# Fitting a minibinder to ribosomal protein uL13

This site on the large ribosomal subunit protein uL13 of Haloquadratum walsbyi mixes nonpolar side chains and exposed helix backbone with arginines and lysine. A binder has to cover the greasy parts while leaving the polar groups either paired or in water. Every structure and binding effect described here is a computed prediction, with no measurement behind it.

Target sequence: MSLAEFDADVVINAQNCIVGRVASEVAQRALGGETVAIVNVEDAVITGSEEDVMSVYETRSELGSDQGPAYPSRPDGIFKRAVRGMLPYKSDRGREALSNVRTYVGNPYDDDGEAIDGTTLDRLSNIKFLSLGEVSANLGATVTW

Starting minibinder, 86 residues: QLFDSKELFKFFKERLGDDLEAILRSFFDKYMSGEVNPIDFFIKYFGDDEENDQKLFRFGLLMDRVAEEDDEDGPISFEEFMALLQ

A model of the two together, with the target as the first chain:
Amino acid sequence: MSLAEFDADVVINAQNCIVGRVASEVAQRALGGETVAIVNVEDAVITGSEEDVMSVYETRSELGSDQGPAYPSRPDGIFKRAVRGMLPYKSDRGREALSNVRTYVGNPYDDDGEAIDGTTLDRLSNIKFLSLGEVSANLGATVTW
Amino acid sequence: QLFDSKELFKFFKERLGDDLEAILRSFFDKYMSGEVNPIDFFIKYFGDDEENDQKLFRFGLLMDRVAEEDDEDGPISFEEFMALLQ
Repeated sequence: MSLAEFDADVVINAQNCIVGRVASEVAQRALGGETVAIVNVEDAVITGSEEDVMSVYETRSELGSDQGPAYPSRPDGIFKRAVRGMLPYKSDRGREALSNVRTYVGNPYDDDGEAIDGTTLDRLSNIKFLSLGEVSANLGATVTW
Repeated sequence: QLFDSKELFKFFKERLGDDLEAILRSFFDKYMSGEVNPIDFFIKYFGDDEENDQKLFRFGLLMDRVAEEDDEDGPISFEEFMALLQ
């Protein structure tokens, strides 16, 4: 077994892949019964200007109170919550599916992983984006990637 | 802290028009009963085009917030769901 304890049916490499597309595909695979590891999530991307992307994460914490762990600030937590939002989480099946998904900063597997078809960002276009690592840093997470 | 979904609401209003509330209520009722996943709803009404990637991502975050609120405070109403969206 690789360095990871989680025995995944598939290792997905999220580097340079669009978070929403990867999360939707992974949610469907997990509902189908697959166990999925998503690696290099700090390098996954969200399209849009920094202002647009960060607008969904802004808090009213400028009064000196940081929120506790209500919303994750690390890339692996943020990505897993994106998957959760795409599951029928009110059902036992949807909750079980989430337990079959693990997300990682870096790659703990010997397997480099595969990108899901159609999820890779086209760097030849002039599309603005942020990486999930950049989003996480803007949210105040300690950068370990 | 409030989740800002105004861009998503504008997108839904533009695409669903006068049917927005009825369609969202039907979706929400089925979601709360476990009968629909949010991805199937989004694809049915908006497609899976690359141009909608940001909106799909925002919708996932909205539904994650719905799941979190439901776990903390018990079942939320459709009116509370619309308040999160608006």

The binder's fourth helix supplies most of the starting interface, placing Phe57 against target Val19 and Ile46, and Asp64 and Glu68 against target Arg81 and Arg84. Each variant is built from and compared with the reference, the best design so far.

## Asp48→Asn and Glu68→Asp

This pair scores level with the start. Binder residue 48, in a loop, goes from grazing target Arg21 to having no steady partner. The shorter acid at 68 keeps its salt bridges to target Arg81 and Arg84 and adds Arg60, but binder Leu56 loses contact with target Met86. Neither mutation is kept.

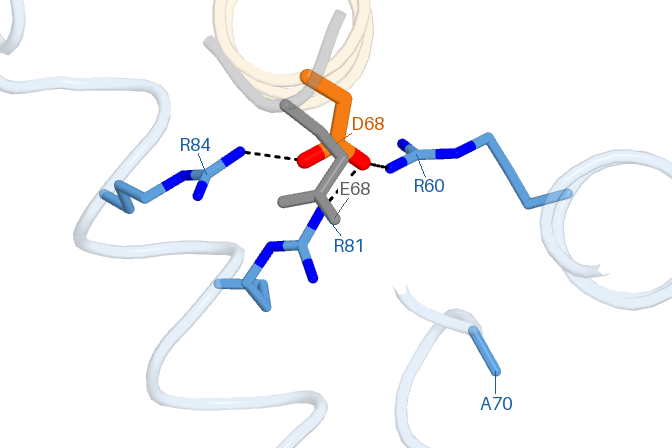
Glu68→Asp near target Arg60, Arg81 and Arg84, with the old side chain gray, the new one orange and target residues blue. Here and below, any dashes link polar atoms that lie close in one sampled model; some don't hold up in repeat predictions, and the text doesn't count them.

## Asp64→Ser

Predicted affinity rises with Asp64→Ser, which becomes the reference. Serine, on the fourth helix, still rests against target Arg81 but gives up the salt bridges to Arg81 and Arg84. A plausible reason is that stripping water from a carboxylate in this spot costs more than its ion pairs repay, whereas a small neutral hydroxyl is easier to accommodate.

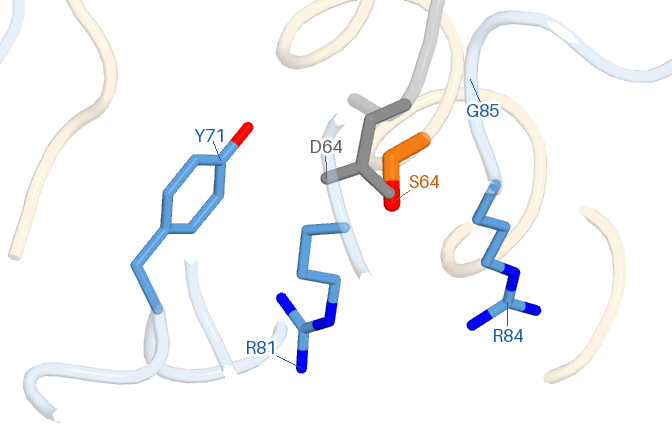
Asp64→Ser beside target Arg81, Arg84 and Gly85.

## Ile39→Ala and Asp48→Asn

Together these are expected to help slightly, and both carry forward. On the binder's third helix, alanine touches target Ser24 and Met86 as isoleucine did, while neighbouring Pro38 gains contact with target Gly85. Loop residue 48 hydrogen-bonds through its backbone to target Arg21 before and after. Less bulk may let the helix settle, although neither mutation is isolated.

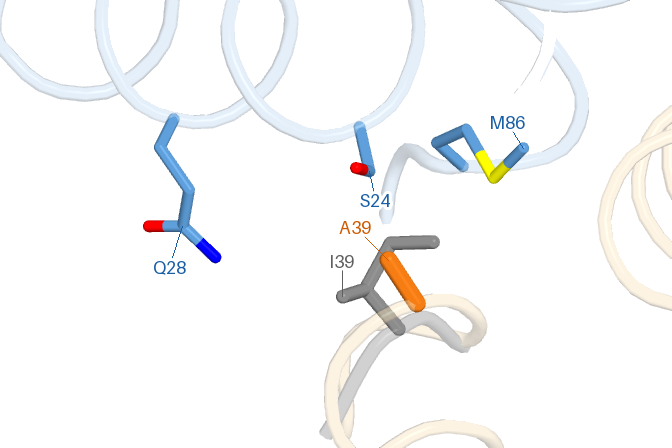
Ile39→Ala with target Ser24, Gln28 and Met86.

## Gln1→Asn and Asp4→Thr

Predicted binding is essentially unchanged by these N-terminal mutations, so the reference stays. Binder Asn1 finds target Thr59. Thr4 removes a like-charge approach to target Glu58, but trades a backbone hydrogen bond with target Val56 for a bond to the Ser55 backbone. The gains and losses may simply cancel.

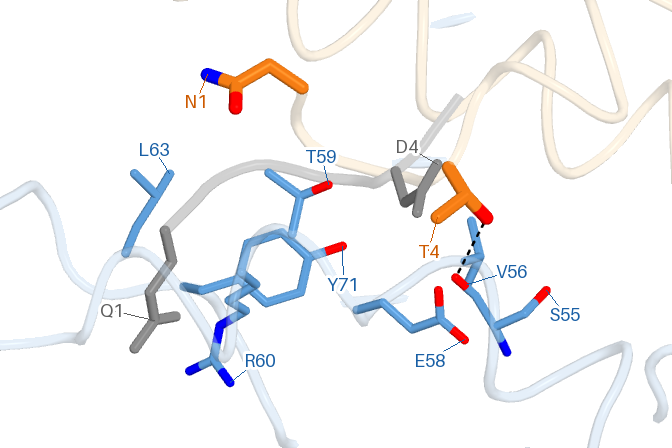
Gln1→Asn and Asp4→Thr near target Ser55, Val56, Glu58 and Thr59.

## Glu68→Asp and Asp71→Glu

The modelled interaction gets slightly stronger with this exchange of acids, giving a new reference. Binder Asp68 retains the salt bridges to target Arg81 and Arg84, while Glu71 loses the bridge to target Arg95 and only brushes Tyr89. Binder Ser64 gains a hydrogen bond to the target Gly85 backbone. That could reflect better seating of the helix, but the contacts give no clear explanation.

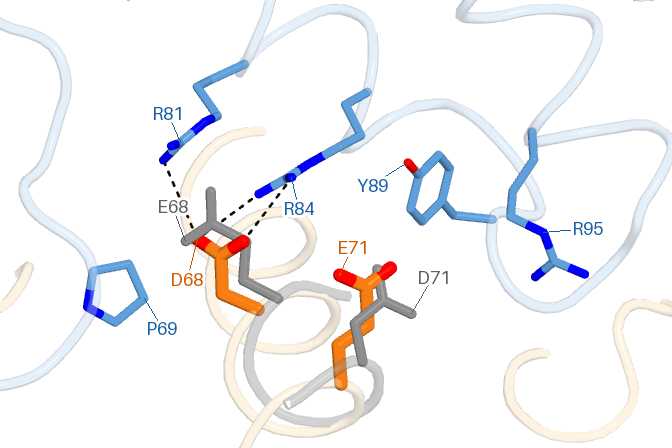
Glu68→Asp and Asp71→Glu with target Arg81, Arg84, Tyr89 and Arg95.

## Phe3→Val and Pro38→Trp

This variant scores far below the reference and is dropped. It yields no reliable bound arrangement, so only the old contacts can be read. Binder Phe3 lies against target Val56, Tyr57 and Tyr71, and Pro38 against target Gly85, Met86 and Leu87. Valine would offer less surface and tryptophan may not fit; either could be responsible.

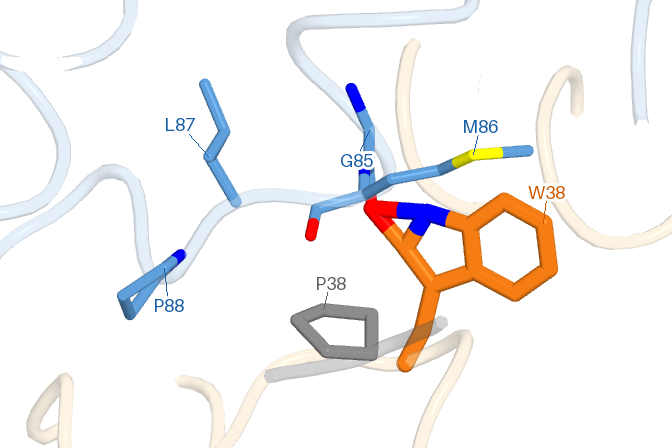
Pro38→Trp beside target Gly85, Met86, Leu87 and Pro88.

## Leu56→Trp and Asp68→Tyr

Predicted affinity falls sharply with these aromatics, and neither is kept. Binder Trp56 retains leucine's contacts with target Gly20 and Met86 and extends to Ser24. Tyr68 gives up the arginine salt bridges and lies along target Gln67, Gly68 and Pro69. Binder Phe3 also loses target Tyr57 and Tyr71, suggesting that added bulk on the fourth helix disturbs the wider fit.

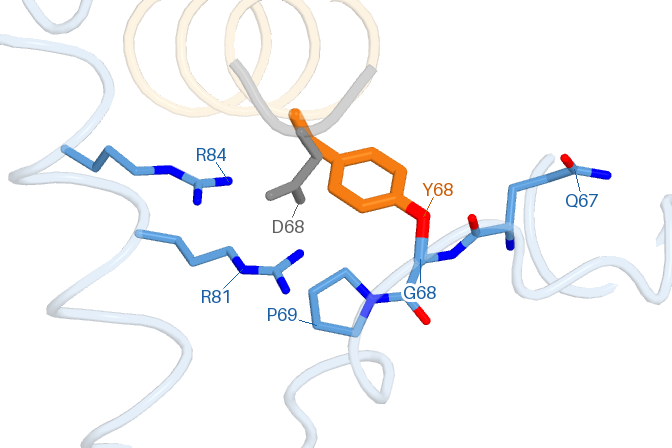
Asp68→Tyr among target Gln67, Gly68, Pro69, Arg81 and Arg84.

## Phe3→Ile and Asp68→Ser

The pair scores about the same as the reference, which stands. Binder Ile3 still reaches target Tyr57 and Tyr71, and Ser68 replaces its salt bridges with a hydrogen bond to target Arg84. Unless the effects offset each other, neither a ring at 3 nor a charge at 68 appears essential.

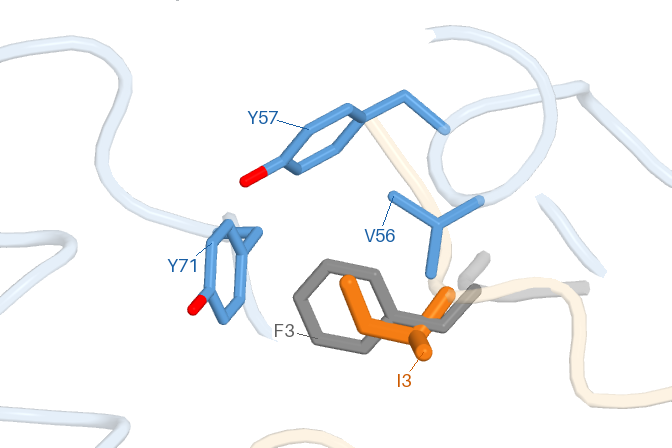
Phe3→Ile with target Val56, Tyr57 and Tyr71.

## Asp4→Ala and Asp68→Glu

These mutations are expected neither to help nor to hurt, and are left behind. Binder Ala4 preserves the hydrogen bond to target Val56, which needs only backbone atoms, and Glu68 pairs with the same target arginines as aspartate. Removing the charge near target Glu58 again brings no evident benefit.

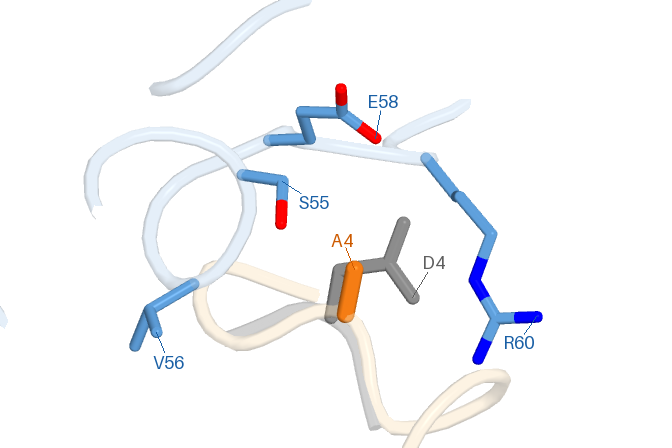
Asp4→Ala near target Ser55, Val56, Glu58 and Arg60.

## Gln1→Ser and Arg58→Phe

Predicted affinity holds steady with this pair, and the reference is unchanged. Binder Ser1 lets go of target Tyr71. Phe58, on the fourth helix, keeps contact with target Val56 but cannot make arginine's polar bonds to Asp52 and Ser55. New contacts from binder Leu2 to target Asp66, Gln67 and Tyr71 may compensate.

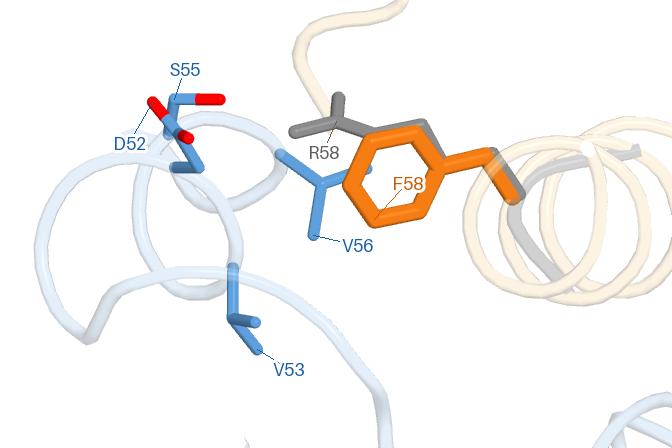
Arg58→Phe beside target Asp52, Ser55 and Val56.

## Ser64→Glu and Asp70→Glu

With both glutamates, the design is predicted to bind much more weakly and is set aside. Binder Glu64 forms salt bridges to target Arg60 and Arg81, but loses serine's hydrogen bonds to Arg84 and to the backbone of Arg81 and Gly85. Glu70 loses the salt bridge to target Lys90. This fits a preference for a small neutral residue at 64, though position 70 may share the blame.

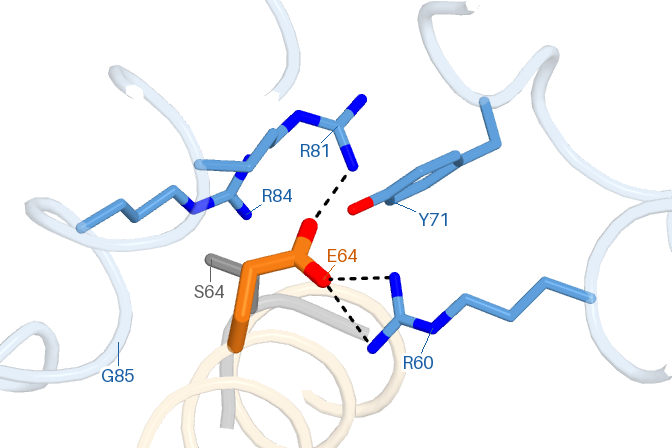
Ser64→Glu with target Arg60, Arg81, Arg84 and Gly85.

## Gln1→Tyr and Lys6→Ile

The modelled interaction gets weaker with these mutations, so neither carries forward. Binder Tyr1 spreads over target Tyr57, Tyr71 and Leu139, and Ile6, on the first helix, replaces a like-charge approach to target Arg60 with packing. Both look attractive locally. However, binder Phe3 loses target Tyr57 and Asp4 loses its backbone bond to target Val56, so the new contacts may displace more useful ones.

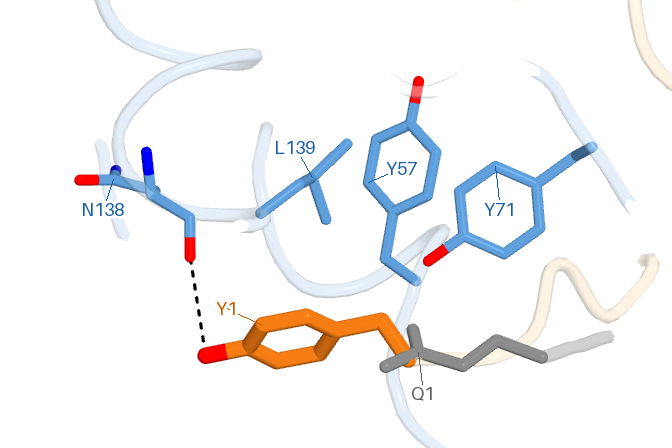
Gln1→Tyr near target Tyr57, Tyr71, Asn138 and Leu139, with the old binder laid onto the new pose.

## Asn37→Ala and Glu72→Gln

This variant scores slightly above the reference and replaces it. Binder Ala37, just before the third helix, touches target Pro88 as asparagine did, and nearby Ala39 gains a backbone-to-backbone hydrogen bond with target Met86. Binder residue 72 has no lasting contact in either form. Closer seating of the third helix is a possible explanation, but the mutations are not tested separately.

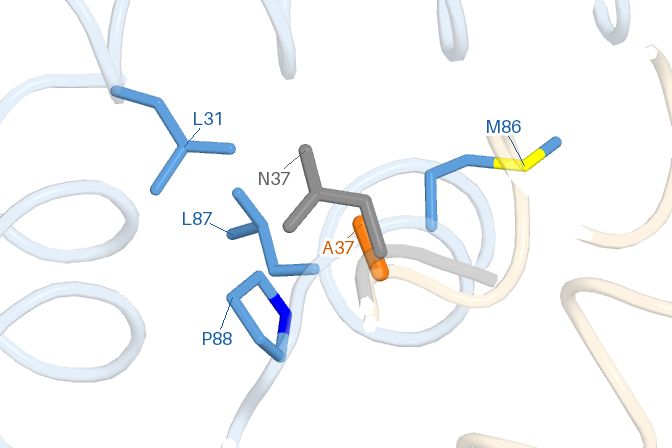
Asn37→Ala beside target Met86, Leu87 and Pro88.

## Arg58→Gln and Ser64→Asp

This combination is expected to hurt and is not kept. Binder Gln58 loses arginine's contacts with target Asp52, Ser55 and Val56. Asp64 exchanges serine's side-chain hydrogen bonds for salt bridges to target Arg60, Arg81 and Arg84. The binder shifts, and its Phe3 leaves target Tyr57 and Tyr71. The result agrees with the earlier direct comparison of aspartate and serine, although Gln58 may contribute.

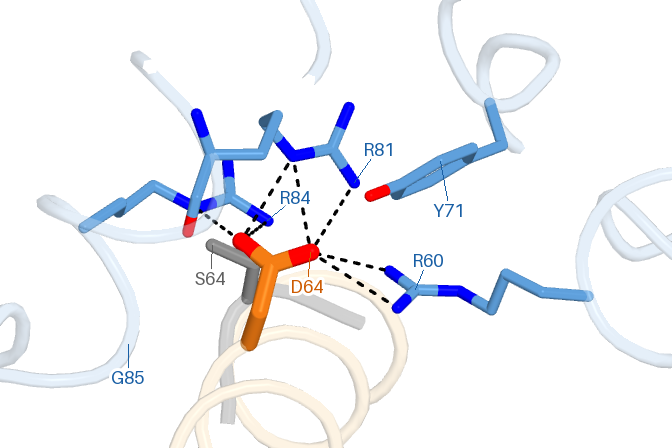
Ser64→Asp with target Arg60, Tyr71, Arg81 and Arg84.

## The resulting design and what the target wants

The best design overall carries Asn37→Ala, Ile39→Ala, Asp48→Asn, Asp64→Ser, Glu68→Asp, Asp71→Glu and Glu72→Gln. It scores far above the start, and its interface is predicted with confidence.

Final sequence: QLFDSKELFKFFKERLGDDLEAILRSFFDKYMSGEVAPADFFIKYFGNDEENDQKLFRFGLLMSRVADEDEQDGPISFEEFMALLQ

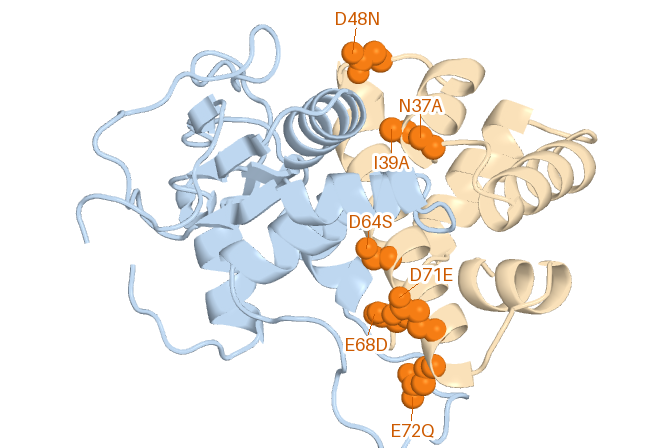
The final complex, with the target pale blue, the binder pale orange and side chains that differ from the start as orange spheres.

The predictions favor a nonpolar core on the binder's fourth helix: Leu56 against target Gly20 and Met86, Phe57 against target Val19, Ile46, Ile78 and Ala82, and Leu61 against target Val56. Binder Asp53, Asp68, Asp70 and Glu71 flank it, pairing in the final model with target Arg21, Arg81 and Arg84, Lys90, and Arg95. Positions 53, 57 and 61 are never varied, so their roles rest on contacts alone.

The clearest predicted preference is for serine over an acid at binder position 64, despite the arginines beside it. Compact residues at 37 to 39 appear to suit the surface around target Met86. Binder position 68 tolerates aspartate, glutamate or serine, and position 3 phenylalanine or isoleucine. On the less certain evidence of paired mutations, the predictions favor avoiding large aromatics at 38, 56 and 68, a longer acid at 70, and N-terminal contacts gained at the expense of the existing fit.